The binder covered a mostly helical surface of a DUF302 domain-containing protein from Citrobacter, where a nonpolar patch of alanine, proline and isoleucine lay among lysines and other polar side chains. The starting design, a minibinder of 75 residues, met this surface with two helices.

Target sequence: MRKPERTKTLPSKFDFDATVNRLVGLLNTKNIRIFAQIDQQQAAKEVGFALRPTMLFLFGNPKGGTPAMQANPHAAIELPLRVVIWQDDNGVTQIDYQDASSVLISDYGIAQNVVAPVSILATLLNEVAGN

Starting binder sequence: NLPPGKPTRAQRREYRQMLRDARSDIRLYRRHLREARRAYRKENSETNRNVIELMQDLIALDQQLMRDLREALAR

Predicted starting complex, target first:
């Protein structure tokens, strides 16, 4: 399976539902806003298509994302973070995300200290996965 | 936030893991806070000040979480 170089994948020690619950719980504990939670499997089912469990999350802290957008308004297309929890063919729950902090530095020229709040969100995914 | 009452064995394991995670997170946030303060000293911008404020807020939130976890484990 082809995966873009900017996409990172982290296997979860927990099943799909538990991984979703862990992410939602951790984001709430950390006071991180969930802007959207999109059940892609349910959406596929509504049009008669089969898809393994797949959930898309858009989340972030406006205090974290706003400095980056102040530095470069074009950065708004990269925010908030997008994370997908999905089940692979082996039944393993996977967490996919893009390394937005690297993109903000390399493609948008935003200073590392300004993007640091965005990079912090990626470290939370290790906790979600059980690492 | 945490369930009231005496924690179960499974809850105690989870709370201890959460404590380890919060300590690790606070170390990371403090590193970023130092960098943000350094940046602000060089350039007193609103953007740099906002990063400082955010790091302070994240540290305070995790410190409160750790207090709550320690209290729950003491039951």
């Amino acid at each position: 399976m082809r995966k873009p170089e900017r996409t990172k994948t982290l296997p979860s020690k927990f099943d799909f539902d538990a991984t979703v619950n862990r992410l939602v719980g951790l984001l709430n504990t950390k006071n991180i806003r969930i802007f959207a939670q999109i059940d892609q499997q349910q959406a596929a089912k509504e049009v008669g298509f089969a898809l393994r469990p797949t959930m898309l999350f858009l989340f972030g802290n406006p205090k974290g994302g706003t400095p980056a957008m102040q530095a470069n308004p074009h950065a708004a297309i990269e925010l908030p973070l997008r994370v997908v929890i999905w089940q692979d063919d082996n039944g393993v729950t996977q967490i996919d995300y893009q390394d937005a902090s690297s993109v903000l530095i390399s493609d948008y020229g935003i200073a590392q200290n300004v993007v640091a709040p965005v990079s912090i969100l990626a470290t939370l995914l290790n906790e979600v996965a059980g690492n | 936030n945490l369930p009231p009452g005496k924690p179960t064995r499974a809850q105690r394991r989870e709370y201890r893991q959460m404590l380890r995670d919060a300590r690790s997170d606070i170390r990371l946030y403090r590193r970023h806070l130092r960098e943000a303060r350094r940046a602000y000293r060089k350039e007193n911008s609103e953007t740099n000040r906002n990063v400082i404020e955010l790091m302070q807020d994240l540290i305070a939130l995790d410190q409160q979480l750790m207090r709550d976890l320690r209290e729950a484990l003491a039951r």

Nothing was tested at the bench, so every structure and every effect on binding here is a model's prediction. Each variant made one replacement in the parent sequence, meaning the best design up to that point.

Under M55→F, in the binder's second helix, predicted affinity for the target rose sharply. Methionine had rested on the target's P117 and I120, whereas phenylalanine lay over A116 and P117. Elsewhere, binder Y29 gained a hydrogen bond to target K30, binder A39 and V51 reached target N113 and P117 respectively, and binder H32 left target I120. A flat, rigid ring probably suited the alanine and proline surface better than a flexible chain did. This variant became the parent sequence.

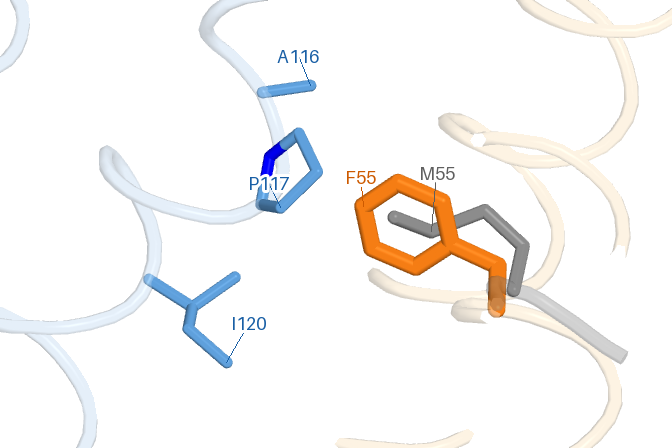
M55→F beside target A116, P117 and I120, with the old side chain in gray, the new one in orange and target residues in blue. Here and below, any dashes link polar atoms that lie close in one sampled model; only those that persist from model to model count as bonds in the text.

For H32→T, in the first helix, the computed verdict was weaker binding. Histidine had leaned on target A116, but threonine only grazed A116 and I120. Binder L28 and F55 picked up target I120, while binder Y29 lost its hydrogen bond to target K30. Threonine may have been too short to span the gap, and H32 was kept.

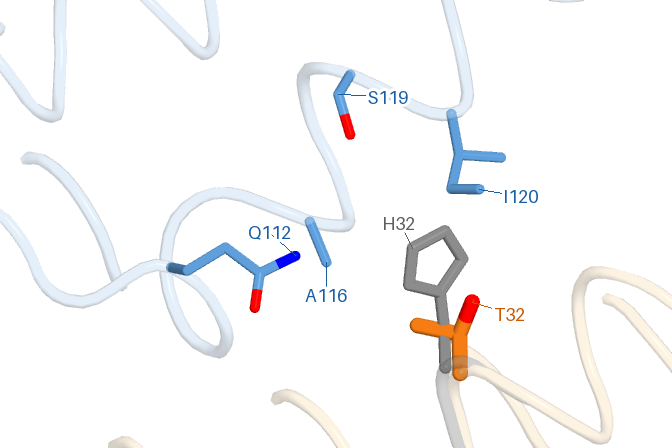
H32→T with target Q112, A116, S119 and I120.

Grafting L54→H onto the parent sequence loosened its modelled grip on the target. Leucine, in the second helix, had touched the target's K63 and P117. Histidine kept P117 and exchanged K63 for N61 and G64, and binder E53 formed a salt bridge with target K63. The cost of partly burying a polar ring plausibly outweighed these additions, and the replacement was dropped.

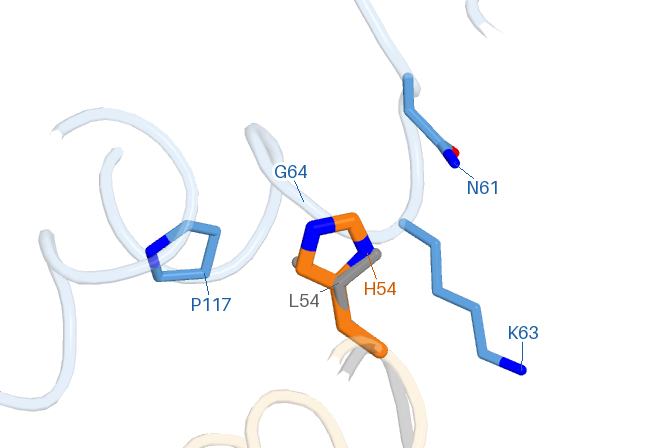
L54→H with target N61, K63, G64 and P117.

For this binder, N48→Q was predicted to be binding-neutral. Both amides, near the start of the second helix, made a hydrogen bond to target N113, although binder A39 lost touch with that residue in the variant. The longer side chain apparently did the same job, so N48 stayed.

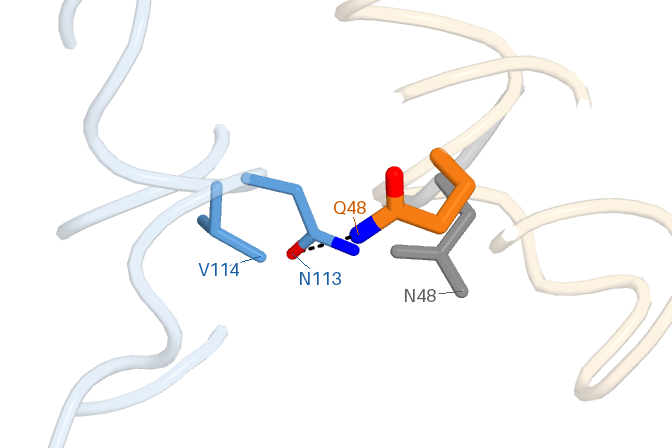
N48→Q with target N113 and V114.

Under L65→Q, farther along the second helix, computed affinity held steady. Leucine had only brushed target T29 in the parent sequence, and glutamine settled more closely against it. That contact seemed too peripheral to matter much, and the parent sequence was retained.

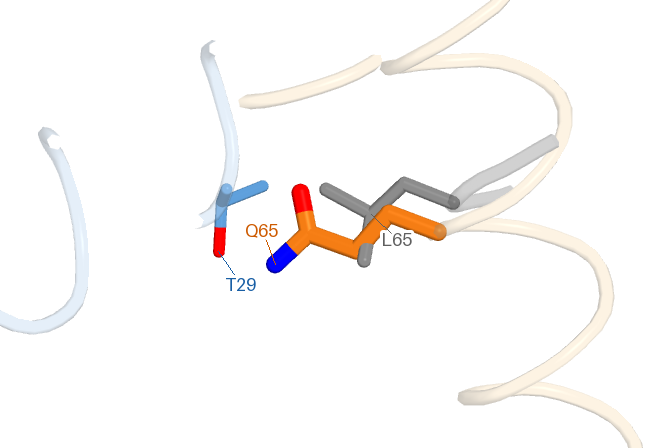
L65→Q with target T29.

The prediction for Y29→E, in the first helix, was poorer binding. Tyrosine had made a hydrogen bond to target K30 and lain against target I120, while glutamate scarcely reached K30 and left I120 altogether. An acid near a lysine can look attractive, but no salt bridge formed, and the loss of the ring's reach and nonpolar surface was the likely cost. Y29 was kept.

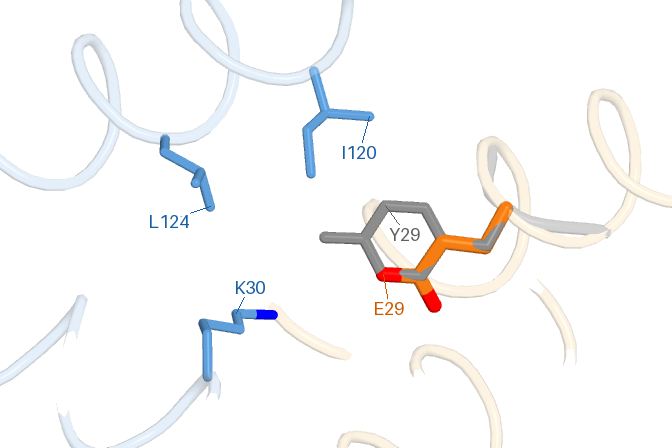
Y29→E with target K30, I120 and L124.

Grafting L54→F onto the parent sequence improved its predicted hold on the target. Phenylalanine preserved leucine's contacts with the target's K63 and P117 and extended to N61, G64 and I120. Histidine had also reached N61 and G64, so the benefit probably came from covering the whole patch with a large nonpolar ring. F54 joined F55 in the parent sequence.

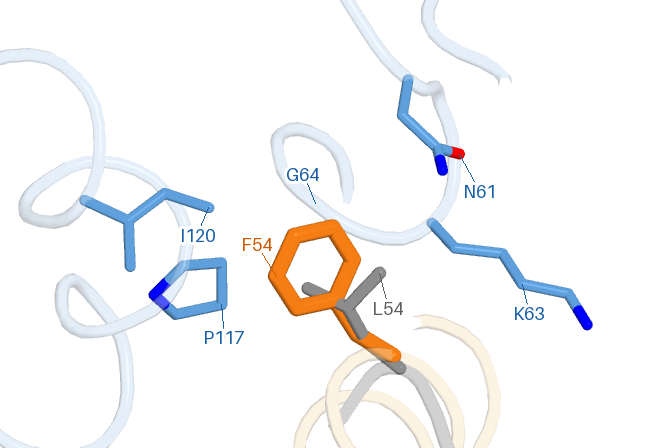
L54→F with target N61, K63, G64, P117 and I120.

For this binder, D62→R in the second helix was expected to hinder binding severely. Aspartate had formed a salt bridge with target K30. Arginine found a hydrogen bond to the backbone of target T29 but placed a positive charge beside that lysine. In the first helix, binder D21 and D25 drew away from target E127, and binder L28 from target T123. Turning an attraction into a repulsion was the simplest explanation, and D62 stayed.

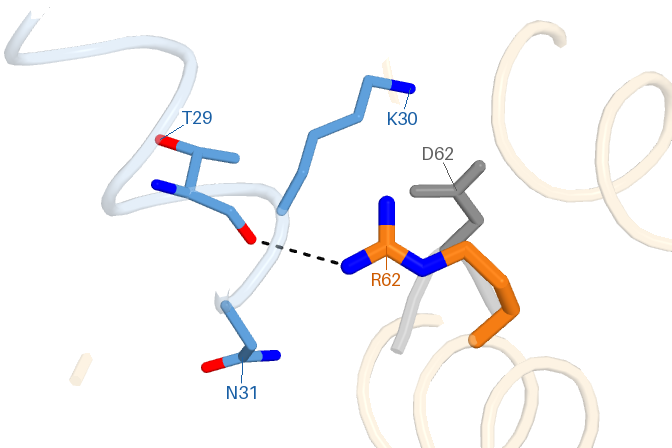
D62→R with target T29, K30 and N31.

Under T47→I, early in the second helix, modelled affinity stayed about level. Threonine had sat against the target's P67 and V114 with a hydrogen bond to Q70. Isoleucine kept P67 and V114 and traded that bond for packing against Q70 and A71, while binder E53 paired with target K63. The gains and the loss may have cancelled, and the replacement was not carried forward.

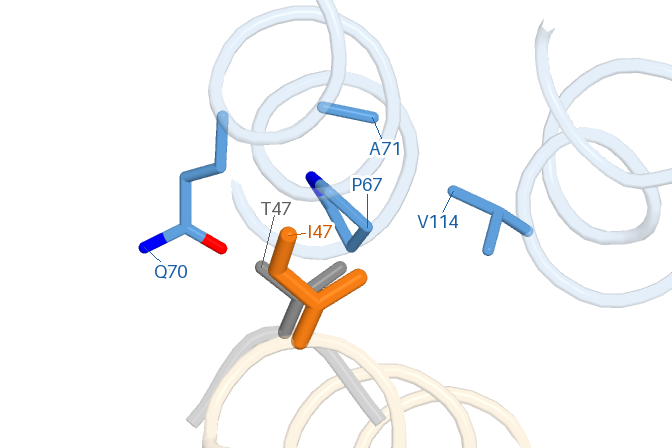
T47→I with target P67, Q70, A71 and V114.

For D62→P, the computed call was much weaker binding. The salt bridge to target K30 disappeared, proline made no lasting contact with the target, and binder D21 and D25 again withdrew from target E127. This suggested that losing the acid was costly even without a repelling charge, although proline could also have distorted the helix. The parent sequence was unchanged.

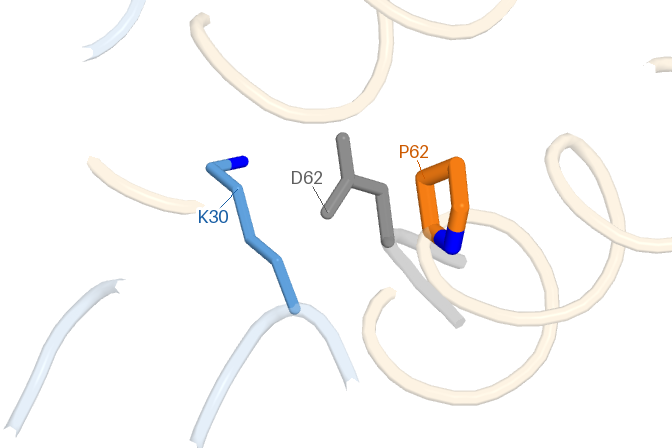
D62→P with target K30.

Introducing F54→N into the parent sequence weakened its predicted grip. Asparagine still met the target's K63 and P117 but gave up N61, G64 and I120. A small polar amide presumably covered too little of this surface and was costly to withdraw from water. F54 remained.

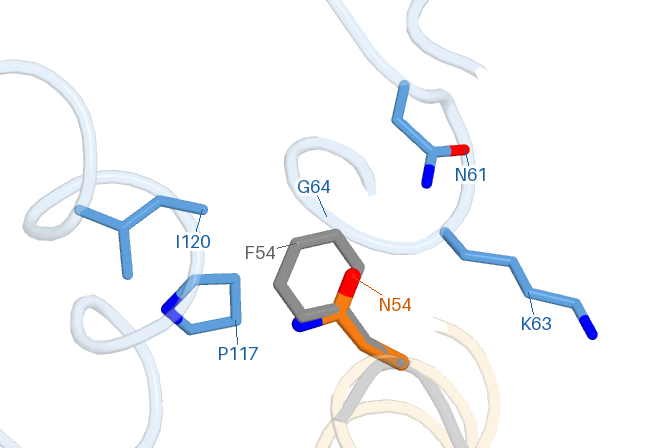
F54→N with target N61, K63, G64, P117 and I120.

For this binder, F54→V hindered modelled binding. Valine touched the target's K63, G64 and P117 but fell short of N61 and I120, and a salt bridge from binder E53 to target K63 did not make up the difference. Nonpolar character alone seemed insufficient without the ring's reach, so the variant was set aside.

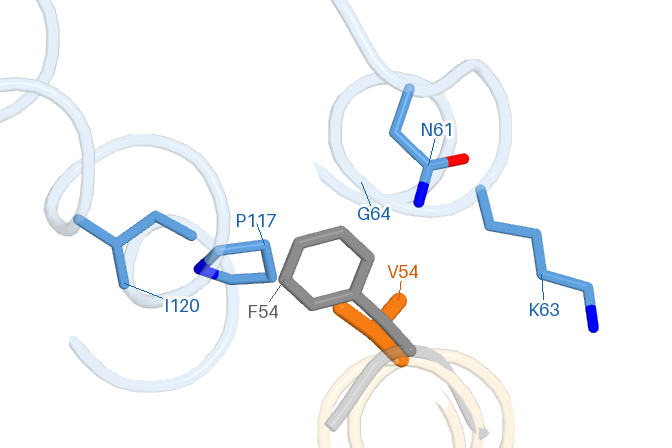
F54→V with target N61, K63, G64, P117 and I120.

Under L28→M, in the first helix, expected affinity was essentially unchanged. Methionine maintained leucine's contact with target T123 and also reached target I120. The two similarly sized nonpolar side chains appeared interchangeable here despite the extra contact, and L28 was retained.

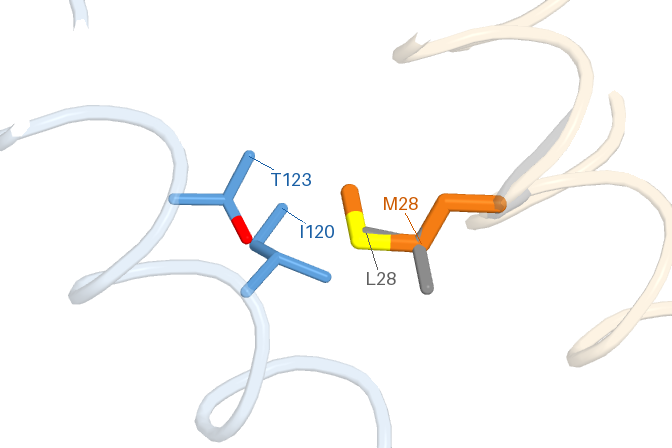
L28→M with target I120 and T123.

The predicted verdict on F55→I was a large loss of binding. Isoleucine left the target's A116 and P117 and rested on I120 instead. Around it, binder F54 shifted from target I120 to L121, binder H32 regained target I120, and binder D62 pressed against target K30. Like the original methionine, isoleucine touched I120 without covering A116, which supported the idea that a ring across the target's A116 and P117 was what counted. F55 stayed.

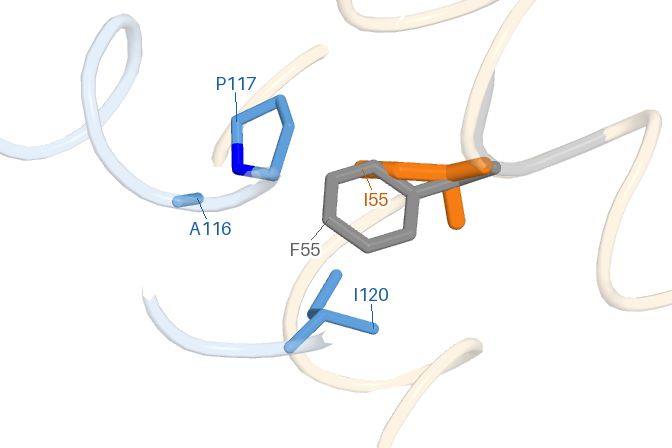
F55→I with target A116, P117 and I120.

Grafting T47→M onto the parent sequence left its computed grip about the same. Methionine lay against the target's P67, Q70, A71 and V114 and lacked threonine's hydrogen bond to Q70. As with isoleucine at this position, wider packing seemed an even exchange for the polar contact, and T47 was kept.

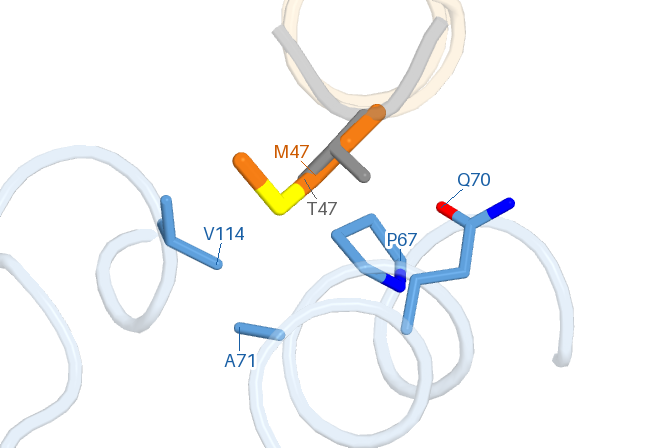
T47→M with target P67, Q70, A71 and V114.

For this binder, L58→M in the second helix was predicted to help binding. Leucine had made only glancing contact with the target's K30 and I120, whereas methionine settled against K30, perhaps because its unbranched chain could follow the lysine's hydrocarbon stem. Binder E53 also formed its salt bridge with target K63, but that pair had appeared in neutral and poorer variants too, making it an unlikely sole cause. M58 entered the parent sequence.

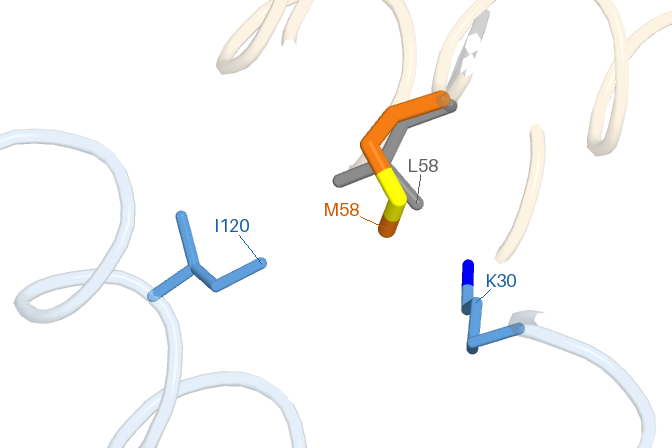
L58→M with target K30 and I120.

Under L28→F, modelled affinity went down. Leucine had rested on target T123, and phenylalanine abandoned it for target I120. Methionine had reached I120 without penalty while keeping T123, so the loss of T123 or the bulk of the ring was the more likely problem. L28 stayed.

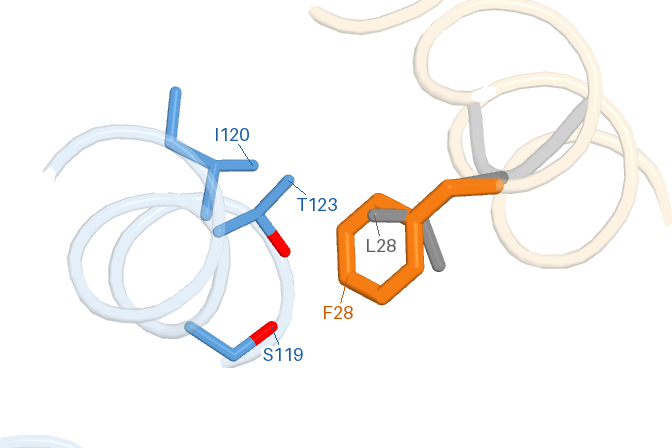
L28→F with target S119, I120 and T123.

For N44→P, in the loop between the binder's helices, the computed call was no real difference. Neither asparagine nor proline made lasting contact with the target, and any stiffening of the loop brought no evident benefit. The replacement was not adopted.

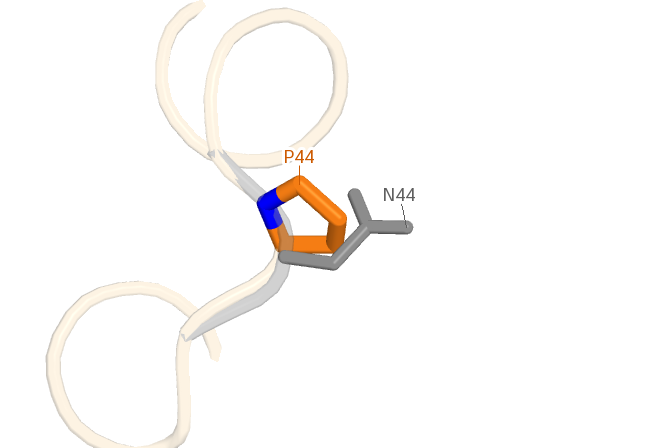
N44→P, with no target residue close enough to be drawn.

The best design overall carried L54→F, M55→F and L58→M. It was predicted to bind far better than the starting design, and its interface was modelled with confidence.

Final binder sequence: NLPPGKPTRAQRREYRQMLRDARSDIRLYRRHLREARRAYRKENSETNRNVIEFFQDMIALDQQLMRDLREALAR

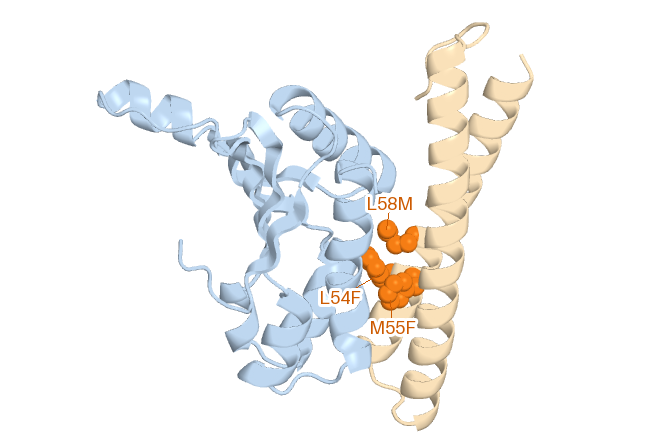
The whole final complex, with the target in pale blue, the binder in pale orange and the side chains that differ from the start as orange spheres.

Against this target, the predictions favored neighboring aromatic rings on the binder's second helix. Phenylalanine at position 55 covered the target's A116 and P117, and phenylalanine at 54 spread from the target's N61, K63 and G64 to P117 and I120. Target K30 was the other anchor, best served by aspartate at binder position 62 for its charge and methionine at 58 for packing. On the first helix, the predictions favored keeping tyrosine at 29 against target I120, histidine at 32 against target A116, and leucine or methionine at 28 against target T123. Binder positions 44, 47, 48 and 65 tolerated the replacements tried without gaining from them.

The choices to avoid, by the same predictions, were above all arginine or proline at binder position 62 and an aliphatic side chain in place of the ring at 55. Lesser but clear penalties came from smaller or polar residues at 54, glutamate at 29, threonine at 32 and phenylalanine at 28.